Mutating a minibinder against an SRPBCC domain-containing protein

The target was an SRPBCC domain-containing protein from Bacteroidota.

Target sequence: MKEKFVIQVLLKTSAKVLESKISTPAGLGEWFCEDVNEREGHYFFKWDNHEEKAALLAHKPFQFIRFKWSEDEENNLDTFFEIATEKDALTSNITLVITDFSYPEDKDNSVMMWEQQIVKLRRLIGS

Starting binder sequence: GPNYKRTDALYAKIRKESREFVLAKAAAHPGNYLKGEDILLVKDENGNEVPAKLDYSAEKDEDGEPEILFLRITIIERQ

Predicted structure:
């Protein structure tokens, strides 16, 4: 059974810059993976040696974008992965909130992959 | 699913307590720059402890007040 985990990162960036990087195929291809193609709500995320397909579940601009891995849908798993943003009321900072699911034995690797992706995102936006 | 709505308040509490923890650490730190890793235990609404892994850096501003430069919070689940 896959288990939920959450990663929260404080970013010093504008909501507009961050939105452009998390909610578009071109933006995601700059940090999340190596290339992204989208067709009719189906996202094809590419890495060197493989491609993973996900369906777009929901997108509320400046709030969140949520996906479902096709493999999880095929296996009837109640999962998703989500990239969300929250404005800090006291500063101009944005909190990036990652929600994802992983089998217990894979969780450390899944967290490490997100951490590496977040490093790329921070470099991309100068945060 | 619908049970994810119940955890939104917990994640906000974890963010608040994590920021307070890092700021306190930075205020007590003798240098102007602090980088650290810690595990913070935050109680949920039922009193259960939820571990949060913190990775952070902070500095003191011109007035000696602490400011967070980076904070990453990873929620750690235990069996």
């Amino acid at each position: 059974m896959k288990e939920k985990f959450v990663i929260q990162v404080l970013l010093k960036t504008s909501a507009k810059v961050l939105e452009s990087k998390i909610s578009t195929p071109a933006g995601l291809g700059e940090w999340f993976c190596e290339d992204v193609n989208e067709r009719e709500g189906h996202y094809f995320f590419k890495w060197d040696n493989h491609e993973e397909k996900a369906a777009l579940l929901a997108h509320k601009p400046f709030q969140f974008i949520r996906f479902k891995w096709s493999e999880d849908e095929e296996n009837n798993l109640d999962t998703f992965f989500e990239i969300a943003t929250e404005k800090d009321a006291l500063t101009s900072n944005i909190t990036l909130v990652i929600t994802d699911f992983s089998y217990p034995e894979d969780k450390d690797n899944s967290v490490m992959m997100w951490e590496q992706q977040i490093v790329k995102l921070r470099r991309l936006i100068g945060s | 699913g619908p049970n994810y709505k119940r955890t939104d308040a917990l994640y906000a509490k974890i963010r608040k307590e994590s920021r307070e923890f890092v700021l306190a650490k930075a205020a007590a730190h003798p240098g102007n720059y602090l980088k650290g890793e810690d595990i913070l235990l935050v109680k949920d609404e039922n009193g259960n402890e939820v571990p949060a892994k913190l990775d952070y850096s902070a500095e003191k501003d011109e007035d000696g007040e602490p400011e967070i430069l980076f904070l990453r919070i990873t929620i750690i689940e235990r069996q």

All structures and binding effects below were predicted from computer models, and none was measured.

Round 1 made E67->N + E77->D in the starting binder, which served as the template, the best design so far. Predicted binding strength persisted at about the same level, and the mutations were not kept. The template had no reliable placement on the target, so its contacts were unknown. In the variant, binder N67 only grazed target K12, and binder D77 brushed target K4 and F5.

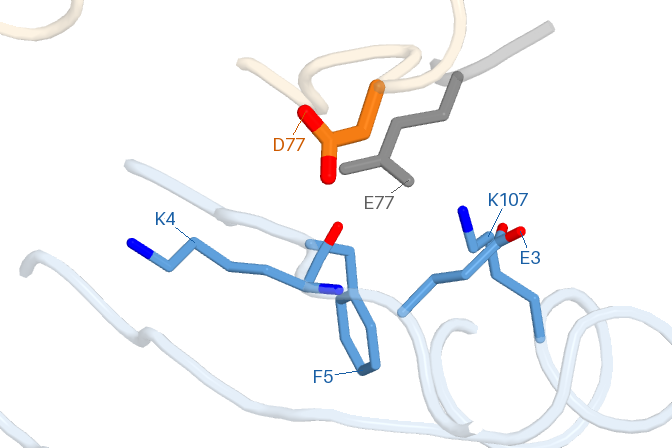
Binder E77->D near target E3, K4, F5 and K107, with the old side chain gray, the new one orange and target residues blue. Dashes in these pictures mark polar contacts in a single prediction; the text counts only contacts that most of the models share.

In round 2, I68->E in the binder's third strand was predicted to disfavor binding. A charge replaced a branched, hydrophobic side chain well suited to strands, but neither design docked convincingly, so contacts could not explain the loss.

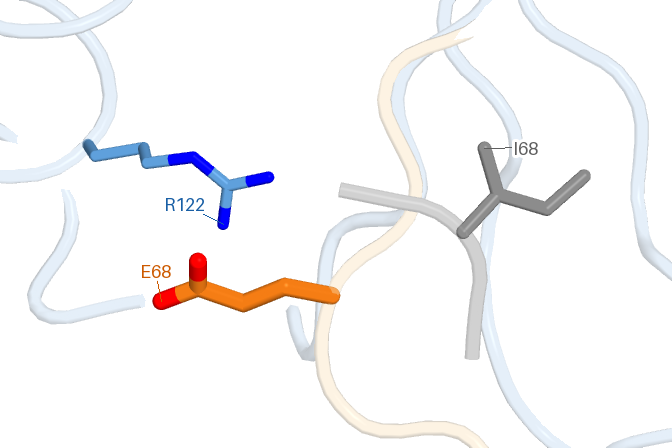
Binder I68->E and target R122, with the old binder laid onto the new pose.

Round 3 tried I68->M + L69->Y, and modelled binding was impaired. The placement remained uncertain, and the effects of these neighboring strand mutations could not be separated.

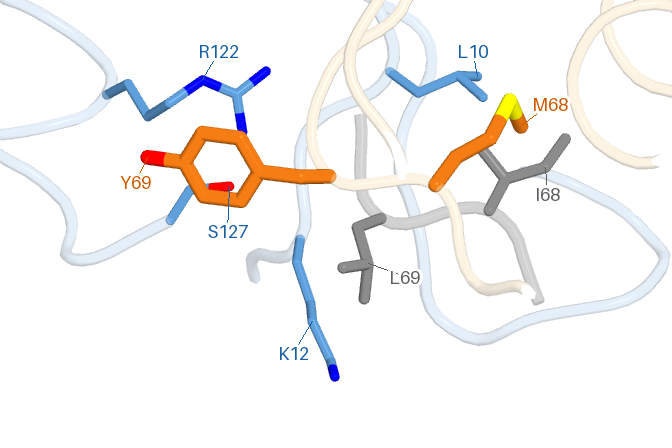
Binder I68->M + L69->Y with target L10, K12, R122 and S127.

For the F70->V variant of round 4, predicted binding strength shrank. Removing the aromatic ring may have cost useful hydrophobic surface, though there was no dependable pose to confirm this.

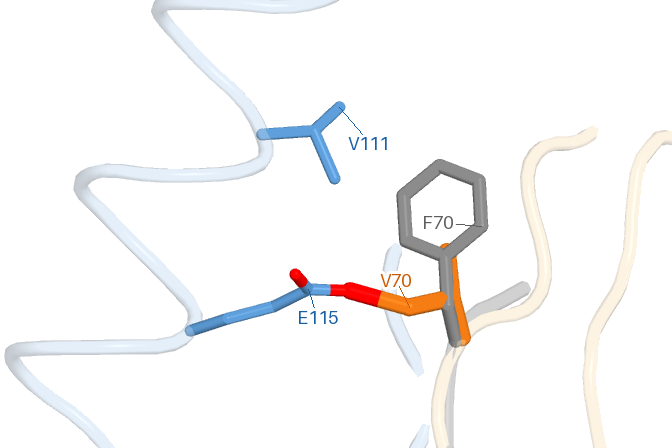
Binder F70->V and target V111 and E115, with the old binder laid onto the new pose.

In round 5, I75->A was predicted to favor binding strongly, and this variant became the template. The binder now had a defined placement, with a backbone hydrogen bond from its A75 to target V6. Binder L71, I73 and E77 likewise paired with target L10, Q8 and K4, joining the two strands edge to edge. Since isoleucine has the same backbone groups as alanine, its bulk had probably obstructed the pairing.

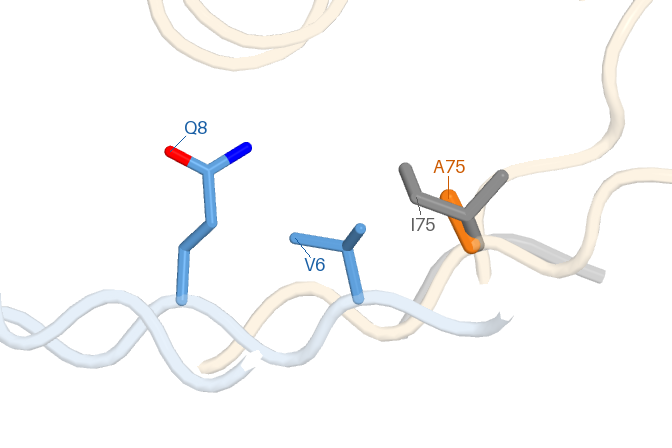
Binder I75->A beside target V6 and Q8.

Under Y11->F + F70->Y in round 6, predicted binding was greatly impaired. In the binder's first helix, F11 kept the tyrosine's contact with target V6 and the backbone hydrogen bond to target Q8. Binder Y70 touched target V9 as well as R122, where F70 had rested, and binder D8 and R15 gained salt bridges to target K4 and E86. These contacts did not account for the drop.

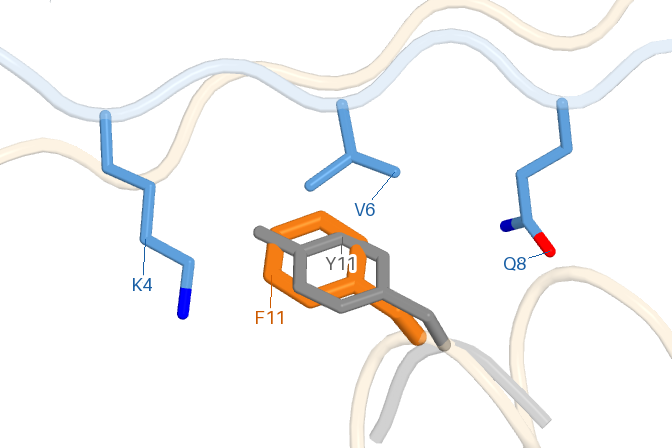
Binder Y11->F with target K4, V6 and Q8.

Round 7 introduced Y4->N + I73->R, and expected binding strength shrank sharply. Binder Y4 had lain against target E82, and binder I73 against its backbone partner, target Q8. The variant could not be placed reliably. Losing the loop's aromatic ring or putting a long, charged side chain into the paired strand could each have been responsible.

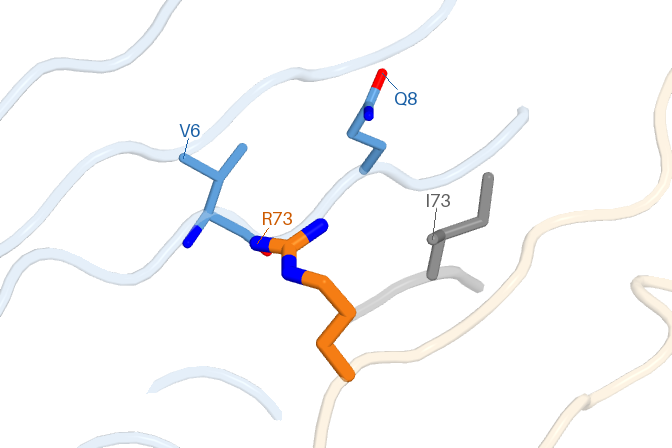
Binder I73->R near target V6 and Q8, with the variant laid onto the template's pose.

In round 8, L71->S heavily disfavored modelled binding. Binder L71 had paired through its backbone with target L10, whereas the serine variant had no clear docking position. Serine can make the same bond, so leucine's hydrophobic side chain probably helped hold the strand in place.

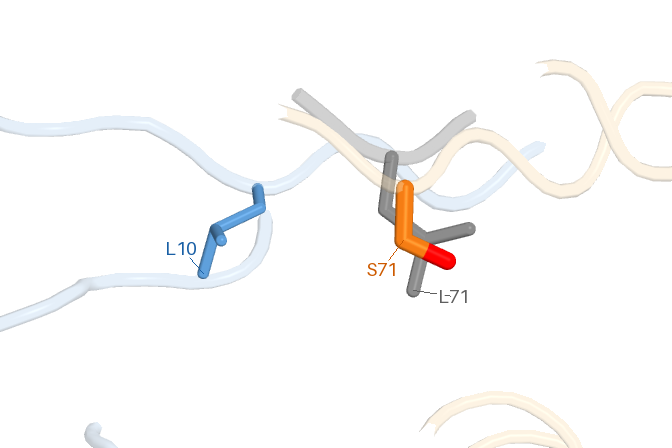
Binder L71->S near target L10, with the variant laid onto the template's pose.

With F70->W + E77->L in round 9, predicted binding was severely impaired. Binder F70 had rested on target R122 and binder E77 had paired with target K4, but the pose now became uncertain. The larger ring may have fitted poorly, or leucine may have been a poorer neighbor for the lysine.

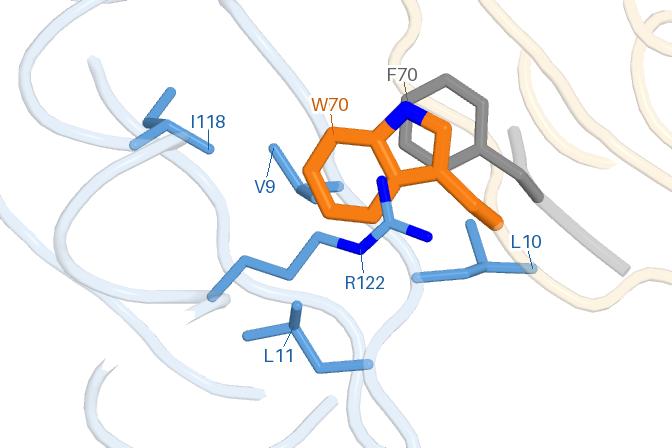
Binder F70->W with target V9, L10, L11, I118 and R122.

For T7->Y + I14->T in round 10, computed binding strength fell steeply. Binder T7 had touched and hydrogen bonded to target K4, while binder I14 had only skimmed target Q8. No trustworthy pose remained. Crowding by tyrosine and a less stable binder helix were both plausible causes.

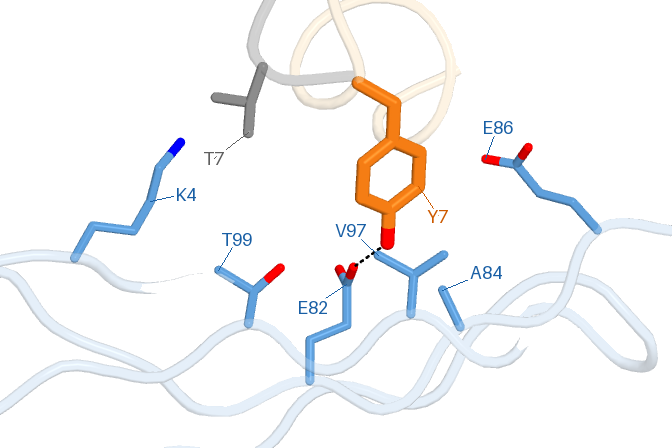
Binder T7->Y with target K4, E82, A84, E86, V97 and T99.

In round 11, I76->V was predicted to disfavor binding. Valine still met target F5 and K107, and binder R15 gained a salt bridge to target E86. Being one carbon smaller, valine presumably filled the space less snugly.

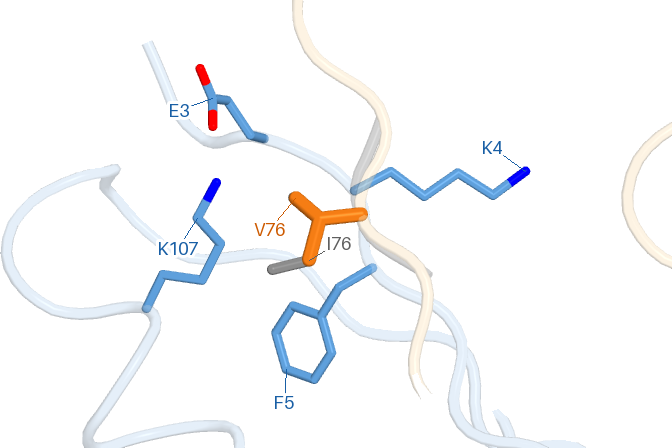
Binder I76->V near target E3, K4, F5 and K107.

Under S57->E + R72->M in round 12, predicted binding improved, and both mutations joined I75->A in the template. In the binder's second strand, S57 had lacked a steady partner, whereas E57 formed a salt bridge with target R122. Binder M72 gave up the arginine's salt bridge to target E115, but kept its packing against target I7, V9 and E115 and also reached I118. Methionine plausibly suited this largely hydrophobic patch between strand and helix, although neither mutation was tested alone.

Elsewhere, binder R15 and R19 settled against target L10, and R15 bridged to target E86. Binder I76 and Q79 lost contact with target F5 and M1, respectively, and binder E77 lost its backbone bond to target K4.

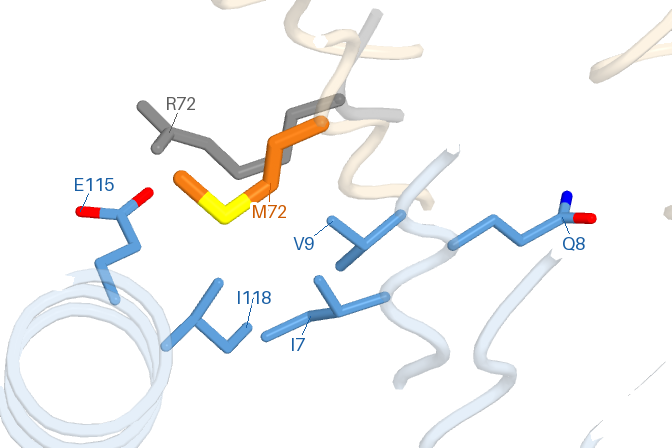
Binder R72->M with target I7, Q8, V9, E115 and I118.

Round 13 tested T7->S + F70->Y, and predicted binding strength shrank greatly. Binder position 7 merely traded a glancing contact with target E86 for one with target K4. Binder F70 had nestled among target V9, L11, I118 and R122, but tyrosine retained only V9 and R122. Its hydroxyl may have been unwelcome in this hydrophobic site, consistent with round 6, though neither round isolated it. The return of the backbone bond between binder E77 and target K4 did not compensate.

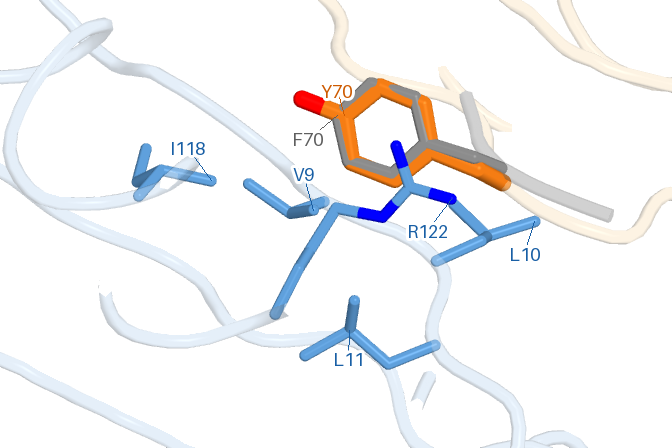
Binder F70->Y with target V9, L10, L11, I118 and R122.

In round 14, L34->T + K53->E had a roughly neutral influence on predicted binding, and the template stayed unchanged. Binder position 34 had no lasting target contact in either form. Reversing the charge at binder position 53 removed a salt bridge to target E115, which suggested that this bridge contributed little.

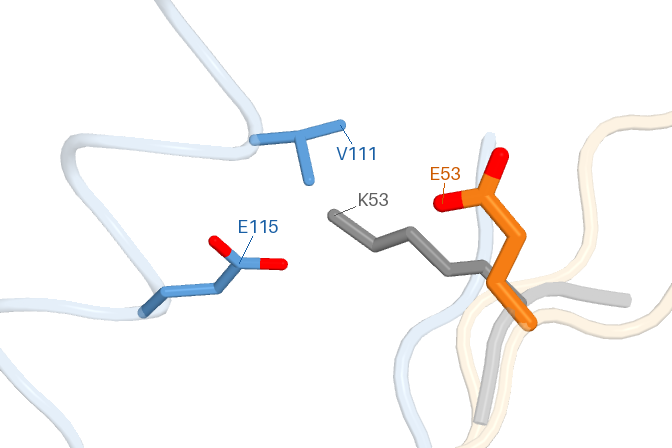
Binder K53->E near target V111 and E115.

Under M72->D in round 15, modelled binding was badly impaired. Methionine had covered target I7, V9, E115 and I118, and the aspartate variant had no credible placement. A short, negative side chain probably suited neither the hydrophobic patch nor the nearby glutamate, whereas both arginine and methionine had offered length for packing.

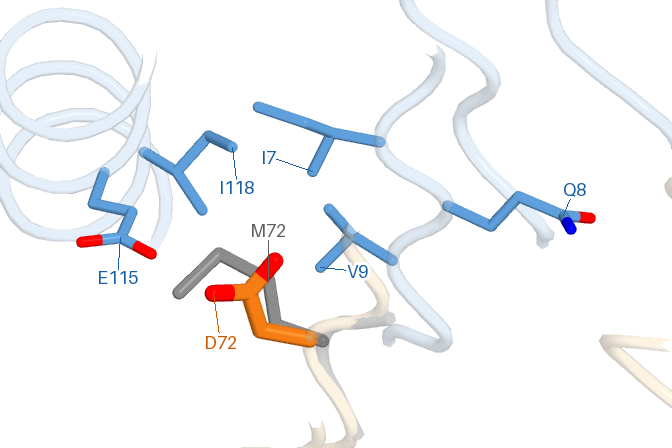
Binder M72->D near target I7, V9, E115 and I118, with the variant laid onto the template's pose.

In round 16, R6->L + Y11->L strongly favored predicted binding, and both entered the template. Binder R6 had touched target A84 and bridged to target E82, but had also sat near the positive charge of target R66. Binder L6 lay against target F5 and V6 instead. Binder L11 kept the contact with target V6 and the backbone hydrogen bond to target Q8, and added packing against Q8.

Binder I76 regained target F5 and binder E77 paired again with target K4, while binder Y4 left target F64. Relief of repulsion and closer hydrophobic packing may both have helped, but the credit could not be divided between the mutations.

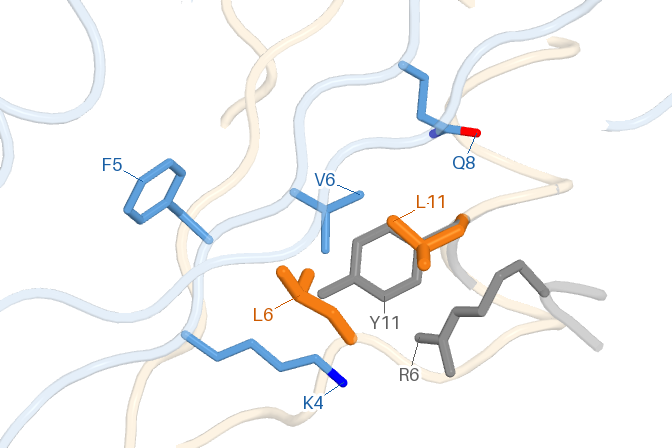
Binder R6->L + Y11->L near target K4, F5, V6 and Q8, with the old binder laid onto the new pose.

For L11->K + I73->Y in round 17, expected binding strength dropped sharply. Binder K11 lost the leucine's packing against target Q8, while keeping the hydrogen bond to it and the contact with target V6. Binder Y73 preserved the pairing and packing with target Q8, and binder I68 newly touched target L10. Such modest changes explained little, although a charge beside target V6 or a bulkier strand residue might have been costly.

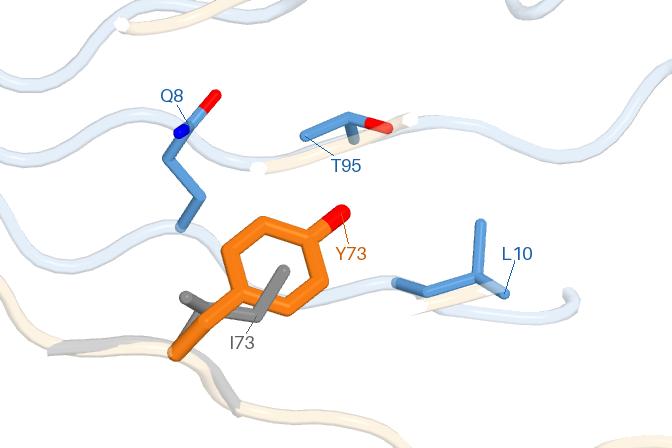
Binder I73->Y with target Q8, L10 and T95.

The best design overall was the round 16 template, carrying R6->L + Y11->L + S57->E + R72->M + I75->A. It had a confidently modelled interface and was predicted to bind far better than the start.

Final binder sequence: GPNYKLTDALLAKIRKESREFVLAKAAAHPGNYLKGEDILLVKDENGNEVPAKLDYEAEKDEDGEPEILFLMITAIERQ

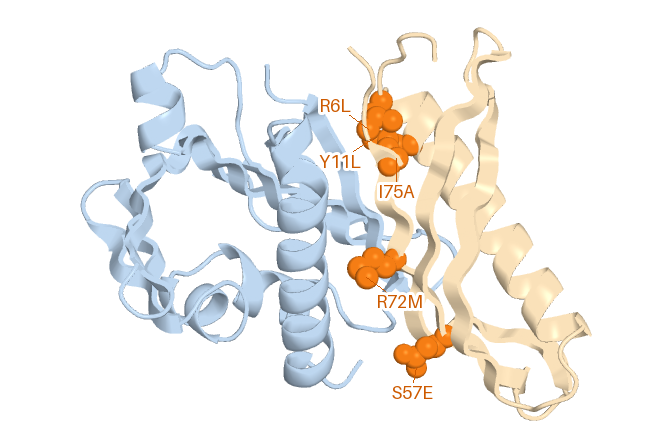
The whole final complex, with the target pale blue, the binder pale orange and side chains that differ from the start as orange spheres.

Taken together, the predictions favored a binder that paired a strand with the target's, using the backbones of binder positions 71, 73, 75 and 77 opposite target L10, Q8, V6 and K4. Along that binder strand they favored a small alanine at 75, leucine at 71 and isoleucine at 76, and probably isoleucine at 73. Phenylalanine at 70 and a long side chain such as methionine at 72 covered the hydrophobic patch of target I7, V9, L11 and I118. On the evidence of paired mutations, they also favored binder leucines at 6 and 11 around target V6, and glutamate at 57 facing target R122.

The binder substitutions most clearly disfavored by the predictions were a bulky isoleucine at 75, serine at 71 and aspartate at 72, followed by valine at 70 or 76 and glutamate at 68. Tyrosine or tryptophan at 70, arginine or tyrosine at 73, and lysine or phenylalanine at 11 also looked worth avoiding, though each was tried only alongside another mutation.